Client: The target is glutathione peroxidase from Variovorax.

Target sequence: MTDATERPPLPDRLSTDARSPFHLPTAFEHEIGIRFNGKERLDVEEYCISEGWIKVPAGKTVDRKGHPLLLKLKGAVEVYYR

Starting antibody Fv: VH: QVQLLESGAELARPGASVKLSCKASGYDITHGIMQWVRQRPGQGLEWIGAINALNGTTRYSQKFKGKATLTADTSSSTASMQLSSLASEDSAVYYCARHDEQPMYWGQGTSVTVSS VL: DIQMTQSPSSLSASLGGKVTITCKANQDIENELAWYQHKPGKGPRLLIYYSYKLESGISSRFSGSGSGRDYSFSISNLEPEDAATYYCLQDESYPLTFGGGTKLEIK

This is the structural model for those sequences.
């Protein structure tokens, strides 16, 4: 039963933005952990392991539709299900 | 404190190989992306490639594919770049730089001189 | 690949003055642009990142602005130590690319 919940392999790139081609809804049925440069991050909106980056809110700045502007931080990315 | 110590100046003949090293201290080398950049005399900065010591992934500028080989040894906290088939145009200062979030922290540079 | 066109390639300015340097990308880089100061015999020093954010410990005489493809960097109240070569760097995508540089002389 613990394995009855389908957890897809976490992809190389994943976005919380439902409009993104990198959005995978089934992954978000689970709690996702991200460690960036050895430290857990809770503010990640998108990651890419192979390119080595995460996107996080750029402070409180928003676009014209009220979505946070994102800052791409380069570094070593590790992802896991909690 | 974060510190990148690059190896000493190199003199080489055309056709030879050299291996440049960049020793990281003050952080875990797997906690960032190591970038390599060069500057030829009188020229601007050129990106060579990057290595992720956490998973071994490398990327190379098209110009440097076959010229540069990037490696990292986490036990010695050292990133290395081997330059092969050296030519006079490879005479330059070579930098390693840690890409940790937005800022890159740079080493002091290593001079490579290729002369016949 | 993203190309960065930096201008001017050199300039000369007086103490206390202000200079502006520009970088133009051939495609949108979404503010993923940094400005570096480079002096002979030293590694480049980060001044500005994300097009407008001042690095910790850097004087507020340095500033950056821009979006999309067009970015500017300014130094106000010029001091003698500002004589250096300045570079922009885009890190939106690999390959990472630099502008051609601007050599600043203080007269």
């Amino acid at each position: 039963m613990t394995d009855a919940t389908e957890r897809p392999p976490l992809p190389d790139r994943l976005s919380t933005d439902a409009r993104s081609p990198f959005h995978l809804p089934t992954a978000f049925e689970h709690e996702i952990g991200i460690r960036f440069n050895g430290k857990e991050r809770l503010d990640v909106e998108e990651y890419c392991i192979s390119e080595g980056w995460i996107k996080v809110p750029a402070g409180k700045t928003v676009d014209r539709k009220g979505h946070p502007l994102l800052l791409k931080l380069k570094g070593a990315v590790e992802v896991y299900y909690r | 404190q974060v510190q990148l110590l690059e190896s000493g100046a190199e003199l080489a003949r055309p056709g030879a190989s050299v291996k440049l090293s960049c020793k990281a201290s003050g952080y875990d080398i797997t906690h960032g992306i190591m970038q390599w950049v060069r500057q030829r005399p009188g020229q601007g900065l050129e990106w060579i490639g990057a290595i992720n010591a956490l998973n071994g992934t490398t990327r190379y500028s098209q110009k440097f594919k076959g010229k540069a080989t990037l490696t990292a040894d986490t036990s010695s906290s050292t990133a290395s770049m081997q330059l092969s088939s050296l030519a006079s145009e490879d005479s330059a200062v070579y930098y390693c730089a840690r890409h940790d979030e937005q800022p890159m922290y740079w080493g002091q540079g290593t001079s490579v001189t290729v002369s016949s | 690949d993203i190309q960065m066109t930096q201008s001017p390639s050199s300039l000369s300015a007086s103490l206390g003055g202000k200079v502006t340097i520009t970088c133009k990308a051939n495609q949108d880089i979404e503010n993923e642009l940094a400005w570096y100061q480079h002096k002979p015999g030293k590694g480049p020093r980060l001044l500005i990142y994300y097009s407008y954010k001042l690095e910790s410990g850097i004087s507020s005489r340095f500033s950056g602005s821009g979006s999309g493809r067009d970015y500017s960097f300014s130094i106000s109240n010029l001091e003698p130590e500002d004589a250096a070569t300045y570079y922009c760097l885009q890190d939106e995508s690999y390959p990472l690319t630099f502008g051609g540089g601007t050599k600043l002389e203080i007269k």

Consultant: All structures and binding effects here are computed predictions, not measurements.

Client: Numbering each chain sequentially, what does light Tyr52 to Ser do in CDR-L2?

Consultant: Predicted binding is about the same, so the baseline stays. Neither side chain holds a steady contact with the target. Heavy Glu101 loses its salt bridge to target Arg41, apparently at little cost.

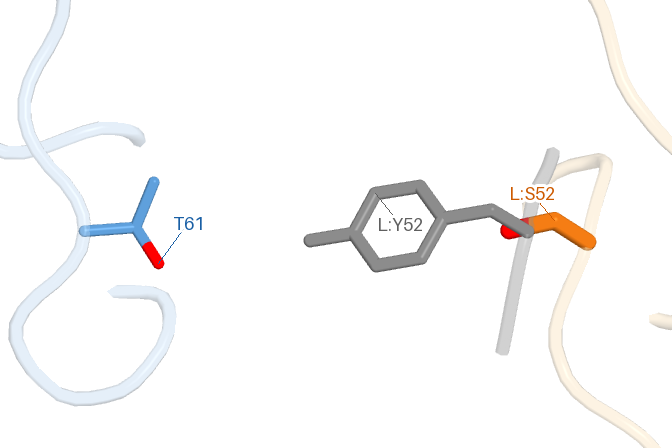
Light Tyr52 to Ser near target Thr61, with the old side chain gray, the new one orange and the target blue. The close-ups each come from a single predicted structure, whose polar contacts are dashed; the text goes by what most predictions agree on, which may be fewer bonds.

Client: What about heavy His31 to Leu in CDR-H1 with heavy Leu54 to Phe in CDR-H2?

Consultant: The modelled interaction gets weaker. In the baseline, heavy His31 hydrogen-bonds to the target's Asn37 backbone and rests against Asn37 and Gly38, while heavy Leu54 meets target Ala76. The mutant cannot be placed reliably, and neither substitution can be blamed alone.

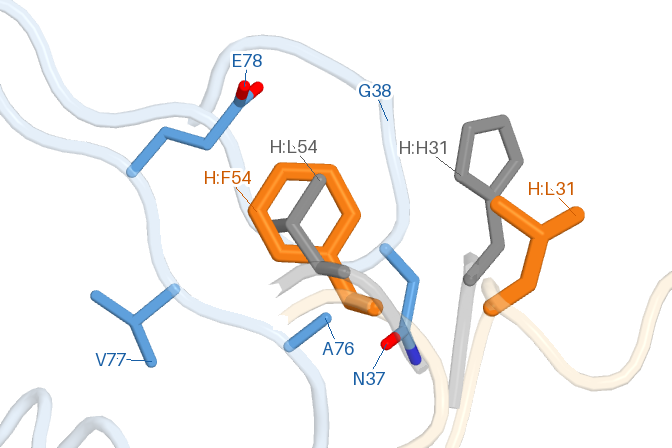
Heavy His31 to Leu and Leu54 to Phe, with target Asn37, Gly38 and Ala76.

Client: And heavy His99 to Glu, Asp100 to Ala and Gln102 to Leu, all in CDR-H3?

Consultant: Predicted affinity rises, and this becomes the baseline. Heavy Glu99 lies against target Lys74 as histidine did, and its negative charge may suit that lysine better. Heavy Ala100 gives up a hydrogen bond to target Asn37, heavy Leu102 finds no steady partner, and light Glu32 loses its hydrogen bond to the target's Lys72 backbone. The contacts alone do not explain the gain.

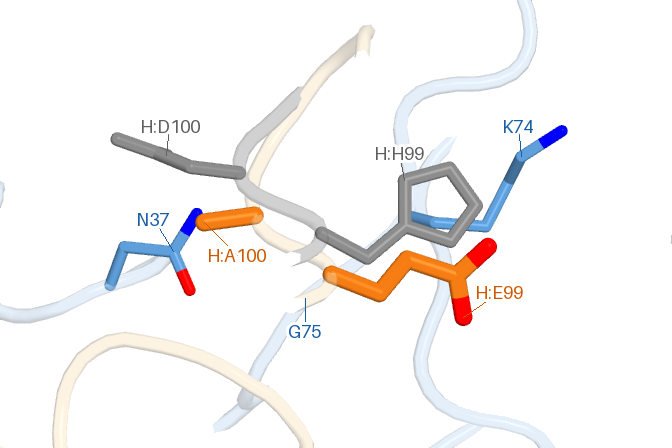
Heavy His99 to Glu and Asp100 to Ala, with target Asn37, Lys74 and Gly75.

Client: How does heavy Asn52 to Tyr fare in CDR-H2?

Consultant: Predicted binding is far weaker. The asparagine only grazes target Ala76, and the mutant has no dependable binding position. There may be too little room for an aromatic ring beside this target loop.

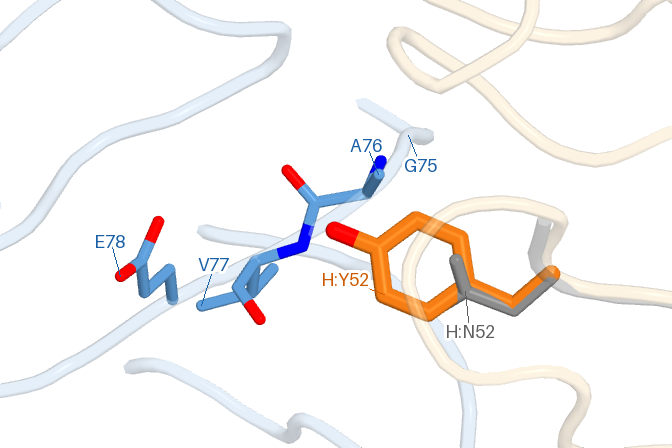
Heavy Asn52 to Tyr, laid onto the baseline pose beside target Gly75 through Glu78.

Client: What happens with heavy His31 to Asp alone?

Consultant: Predicted affinity falls sharply, and the mutant's placement is uncertain. Aspartate is shorter and normally cannot donate a hydrogen bond, so it probably fails to reproduce histidine's fit against target Asn37 and Gly38.

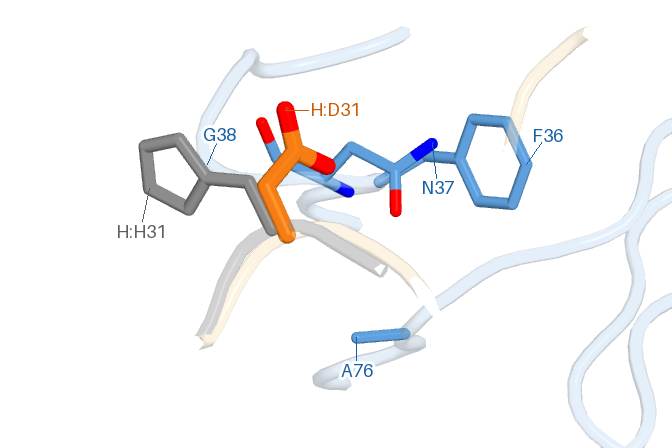
Heavy His31 to Asp, laid onto the baseline pose beside target Asn37 and Gly38.

Client: Take light Glu32 to Asp in CDR-L1 with light Lys53 to Leu in CDR-L2.

Consultant: The modelled interface improves, and both are carried forward. Light Glu32 leaned on target Lys72, whereas the shorter Asp32 forms a salt bridge with target Lys74. Light Asp91 also settles against that lysine, although heavy Glu101 leaves target Phe36. Light position 53 goes from brushing target Leu71 to no lasting contact, so the new charge pair is the likelier cause, though it is not isolated here.

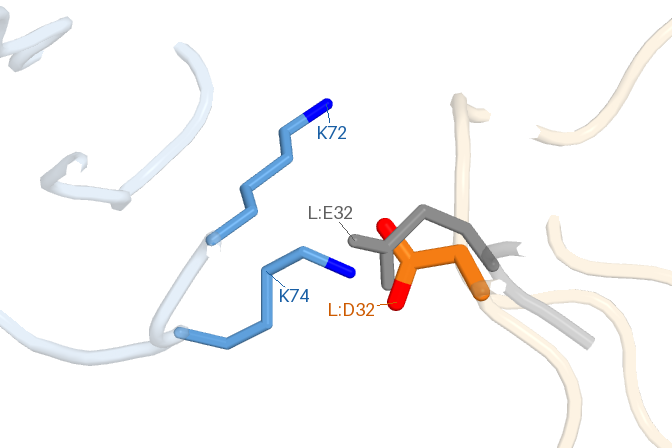
Light Glu32 to Asp, with target Lys72 and Lys74.

Client: In CDR-L3, what of light Asp91 to Thr and Tyr94 to Arg?

Consultant: Predicted affinity is essentially unchanged, and neither is kept. Light Thr91 retains the backbone hydrogen bond to target Lys74 but trades the salt bridge for another hydrogen bond. Light Arg94 sits against target Glu51, like the tyrosine, and bonds to the target's Ser50 backbone. Heavy Arg59 swaps its own bond there for a salt bridge to target Glu51, and heavy Leu54 leaves target Ala76. Gains and losses may cancel.

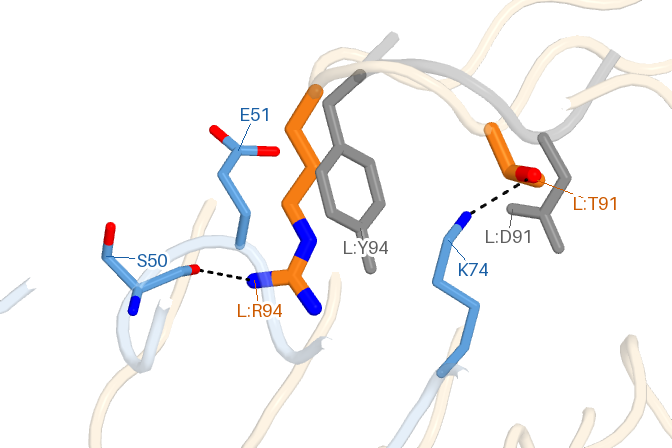
Light Asp91 to Thr and Tyr94 to Arg, with target Ser50, Glu51 and Lys74.

Client: And heavy His31 to Thr with light Asp32 to Tyr?

Consultant: The pair is expected to reduce affinity greatly. Heavy Thr31 reaches target Asn37 but no longer Gly38. Light Tyr32 lies along target Lys72 and bonds to its backbone, while target Lys74 loses its salt bridges to light positions 32 and 91. That lost charge pairing plausibly matters, but either substitution could contribute.

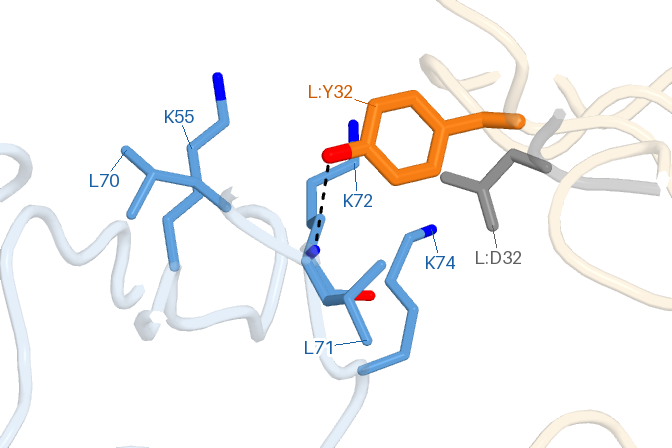
Light Asp32 to Tyr, with target Leu71, Lys72 and Lys74.

Client: What does heavy Leu54 to Ile do?

Consultant: Predicted binding is weaker. The contact shifts from target Ala76 to Glu78. Isoleucine branches closer to the backbone, which may fit this spot less well and brings a nonpolar group beside a charged residue.

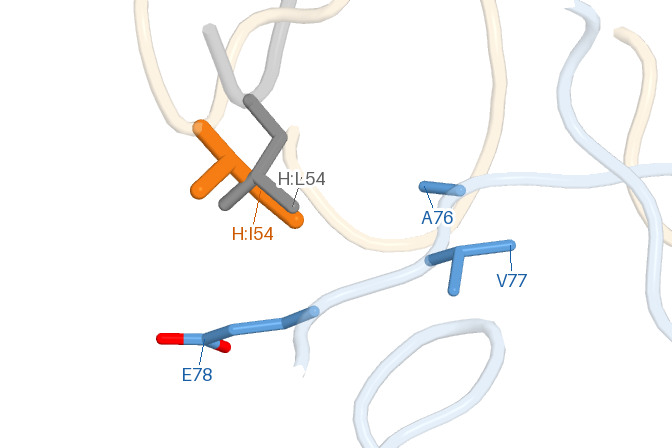
Heavy Leu54 to Ile, with target Ala76, Val77 and Glu78.

Client: How about heavy Pro103 to Lys in CDR-H3?

Consultant: The modelled interaction gets stronger, giving a new baseline. Neither residue steadily touches the target. However, neighbouring heavy Leu102 now nestles against target Leu71 and Leu73, while heavy Glu101 releases target Leu73 and heavy Arg59 loses its bond to the target's Ser50 backbone. Removing proline's backbone constraint may let the loop bring its leucine onto this hydrophobic patch.

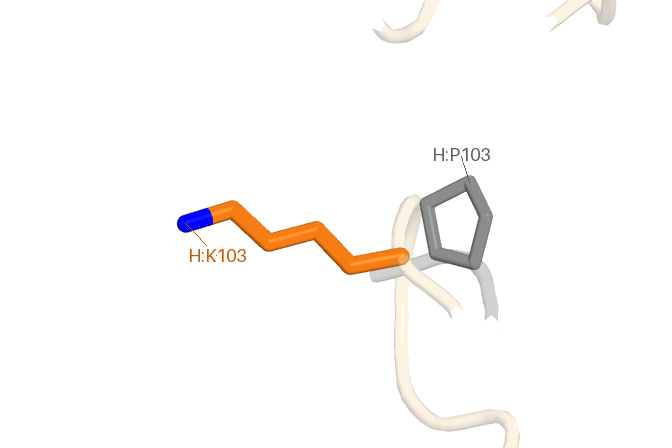
Heavy Pro103 to Lys, with no target residue close enough to be drawn.

Client: What does light Asp32 to Tyr do by itself?

Consultant: The modelled interface deteriorates badly. Tyrosine again contacts target Lys72 and bonds to its backbone, in place of the salt bridge to target Lys74. With the substitution isolated, it appears that these new contacts cannot make up for the charge pair.

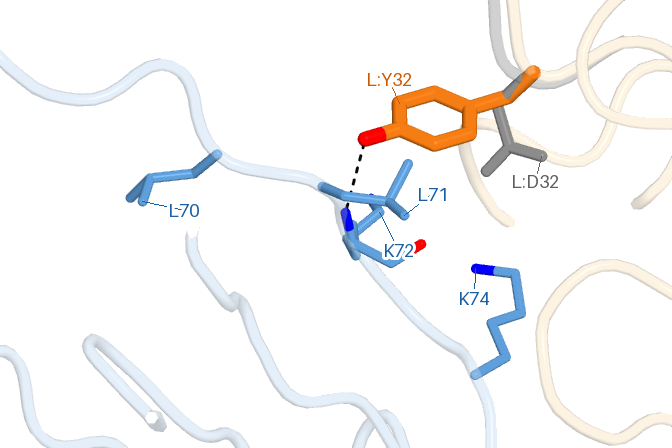
Light Asp32 to Tyr, with target Leu70, Leu71, Lys72 and Lys74.

Client: And heavy Glu101 to Trp in CDR-H3?

Consultant: Predicted affinity falls steeply. Tryptophan keeps the backbone-to-backbone hydrogen bond with target Lys74 and adds contacts with target Phe36, Asn37 and Leu73, but heavy Leu102 comes off target Leu71. The ring may disturb its neighbour, and removing an acid near basic target residues may also cost something.

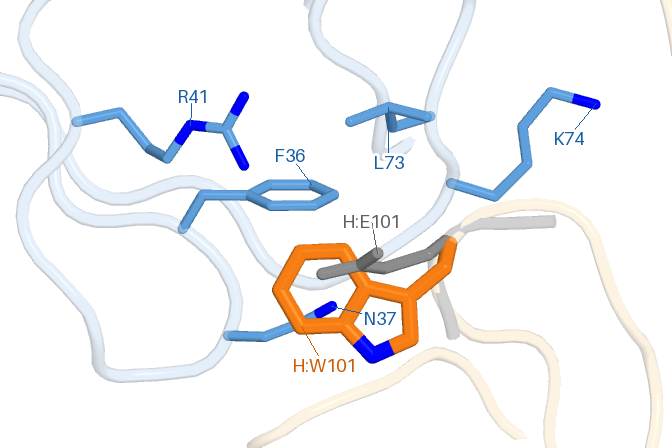
Heavy Glu101 to Trp, with target Phe36, Asn37, Arg41, Leu73 and Lys74.

Client: Consider heavy Gly32 to Phe and Ile33 to Arg in CDR-H1, plus light Tyr50 to Arg in CDR-L2.

Consultant: Predicted binding is much weaker. In the baseline, the heavy Gly32 backbone bonds to target Asn37, heavy Ile33 covers target Gly75, and light Tyr50 meets target Leu71. No trustworthy arrangement emerges for the mutant. Bulk and positive charge may spoil these close fits, but their effects cannot be separated.

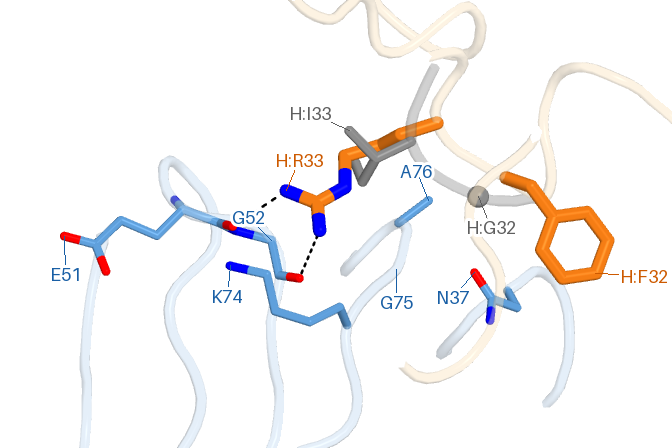
Heavy Gly32 to Phe and Ile33 to Arg, with target Asn37, Lys74 and Gly75.

Client: What about heavy His31 to Phe with light Asp32 to Glu?

Consultant: The modelled interaction gets far weaker. Heavy Phe31 still lies against target Asn37 and Gly38 but lacks histidine's hydrogen bond. Light Glu32 returns to target Lys72, abandoning the salt bridge with Lys74. Similar shape at one site and identical charge at the other each leave a polar contact missing.

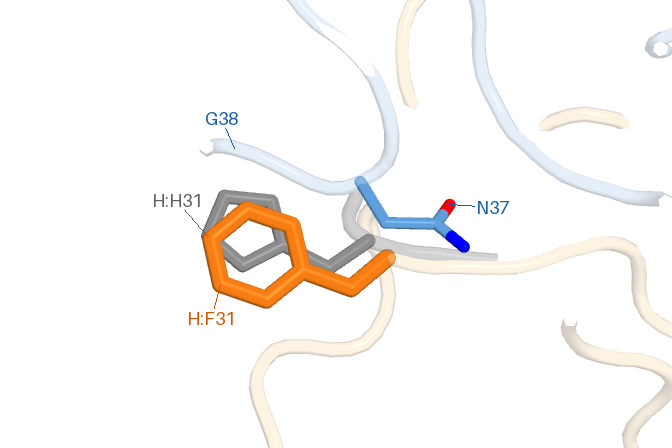
Heavy His31 to Phe, with target Asn37 and Gly38.

Client: And heavy Thr30 to Tyr in CDR-H1 with light Asp91 to Asn?

Consultant: This is expected to reduce affinity severely. Heavy Thr30 only skims target Ala76, whereas light Asp91 holds target Lys74 by a salt bridge and a backbone hydrogen bond. The mutant's position is unresolved, so lost charge and added bulk both remain possible causes.

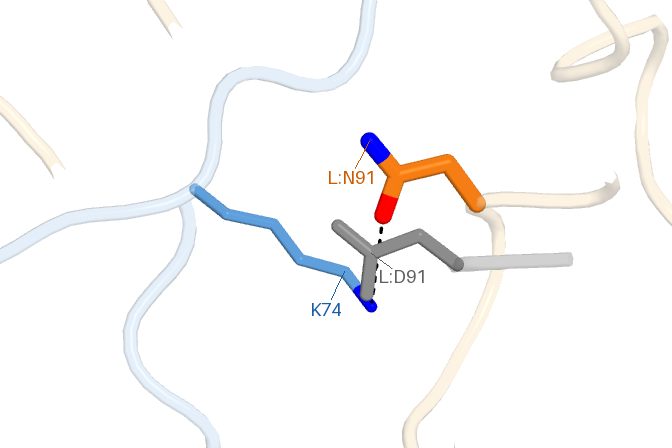
Light Asp91 to Asn, with target Lys74.

Client: How do heavy Gly32 to Phe, light Asp32 to Glu and, in CDR-L3, light Glu92 to Asp fare together?

Consultant: The modelled interface deteriorates sharply. Heavy Phe32 presses on target Asn37 without glycine's backbone hydrogen bond, and heavy His31 loses its bond there too. Light Glu32 trades the target Lys74 salt bridge for contacts with Lys72. Light Asp92 bonds to both lysines through its backbone but loses the salt bridge to target Lys72. Heavy Leu102 also leaves target Leu71, so no single loss can be blamed.

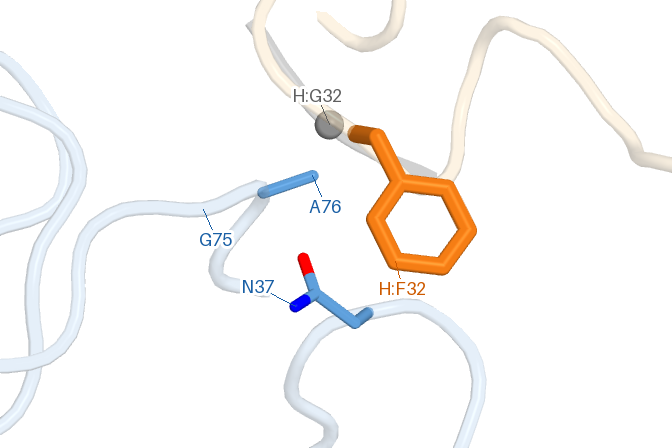
Heavy Gly32 to Phe, with target Asn37, Gly75 and Ala76.

Client: What of heavy Ala100 to Glu with heavy Leu102 to Gln?

Consultant: Predicted affinity falls. Either residue at heavy position 100 hardly reaches target Asn37 and Lys74. Heavy Gln102 keeps contact with target Leu73, which heavy Glu101 now also meets, but loses target Leu71. Poorer hydrophobic coverage is a reasonable, though unisolated, explanation.

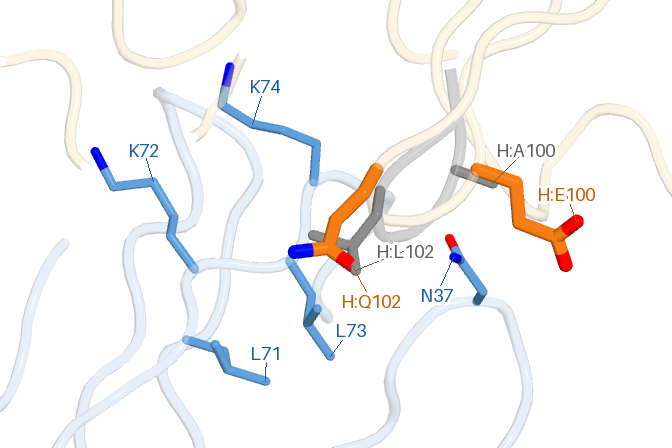
Heavy Ala100 to Glu and Leu102 to Gln, with target Asn37, Leu71, Leu73 and Lys74.

Client: And heavy Leu54 to Ile on the present baseline?

Consultant: Predicted binding is again weaker. This time isoleucine keeps target Ala76 while adding Glu78, so losing the alanine cannot explain both results. The branching or the approach to target Glu78 may be responsible.

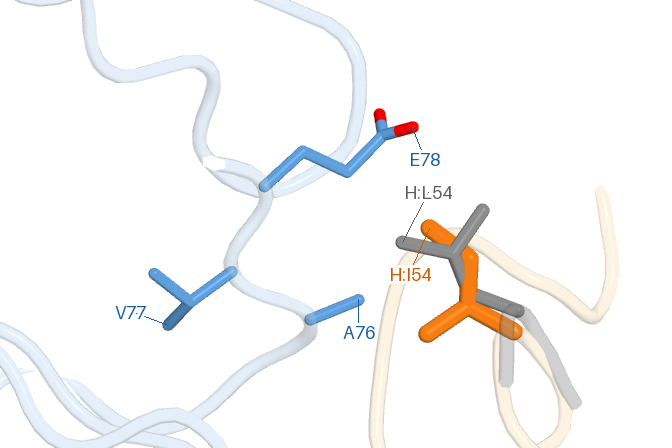
Heavy Leu54 to Ile beside target Ala76, Val77 and Glu78.

Client: Which design comes out best overall?

Consultant: The one carrying heavy His99 to Glu, Asp100 to Ala, Gln102 to Leu and Pro103 to Lys, with light Glu32 to Asp and Lys53 to Leu. Its predicted binding is far stronger than the starting design's, and its interface is modelled with confidence.

Final sequence: VH: QVQLLESGAELARPGASVKLSCKASGYDITHGIMQWVRQRPGQGLEWIGAINALNGTTRYSQKFKGKATLTADTSSSTASMQLSSLASEDSAVYYCAREAELKMYWGQGTSVTVSS VL: DIQMTQSPSSLSASLGGKVTITCKANQDIENDLAWYQHKPGKGPRLLIYYSYLLESGISSRFSGSGSGRDYSFSISNLEPEDAATYYCLQDESYPLTFGGGTKLEIK

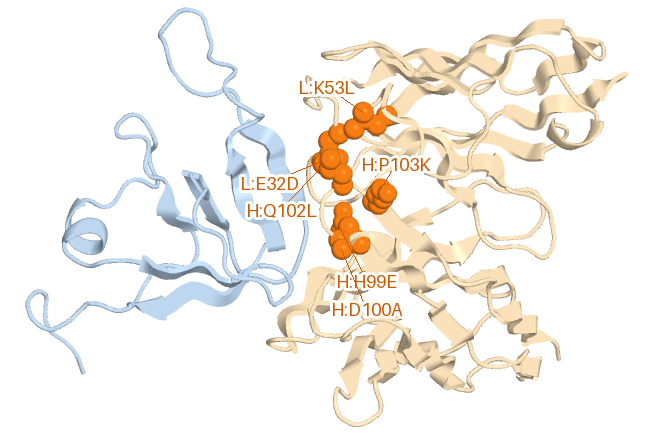
The whole final complex, with the target pale blue, the binder pale orange and side chains that differ from the start as orange spheres.

Client: So what does this target want from a binder?

Consultant: The predictions favor well-placed acids around the target's strand lysines: light Asp32 and Asp91 pairing with Lys74, heavy Glu99 alongside, and light Glu92 pairing with Lys72. On the same strand, they favor a backbone hydrogen bond from heavy Glu101 and hydrophobic cover for target Leu71 and Leu73, supplied by heavy Leu102 and light Tyr50. Lysine is preferred to proline at heavy position 103.

At the target's loops, they favor heavy His31 and Gly32 for hydrogen bonding to Asn37, with heavy Ile33 on Gly75 and heavy Leu54 on Ala76. They argue against tyrosine or the longer glutamate at light position 32, isoleucine at heavy 54, replacing heavy His31, and large rings at heavy 52, 101 and probably 32, even where a ring touches more of the target.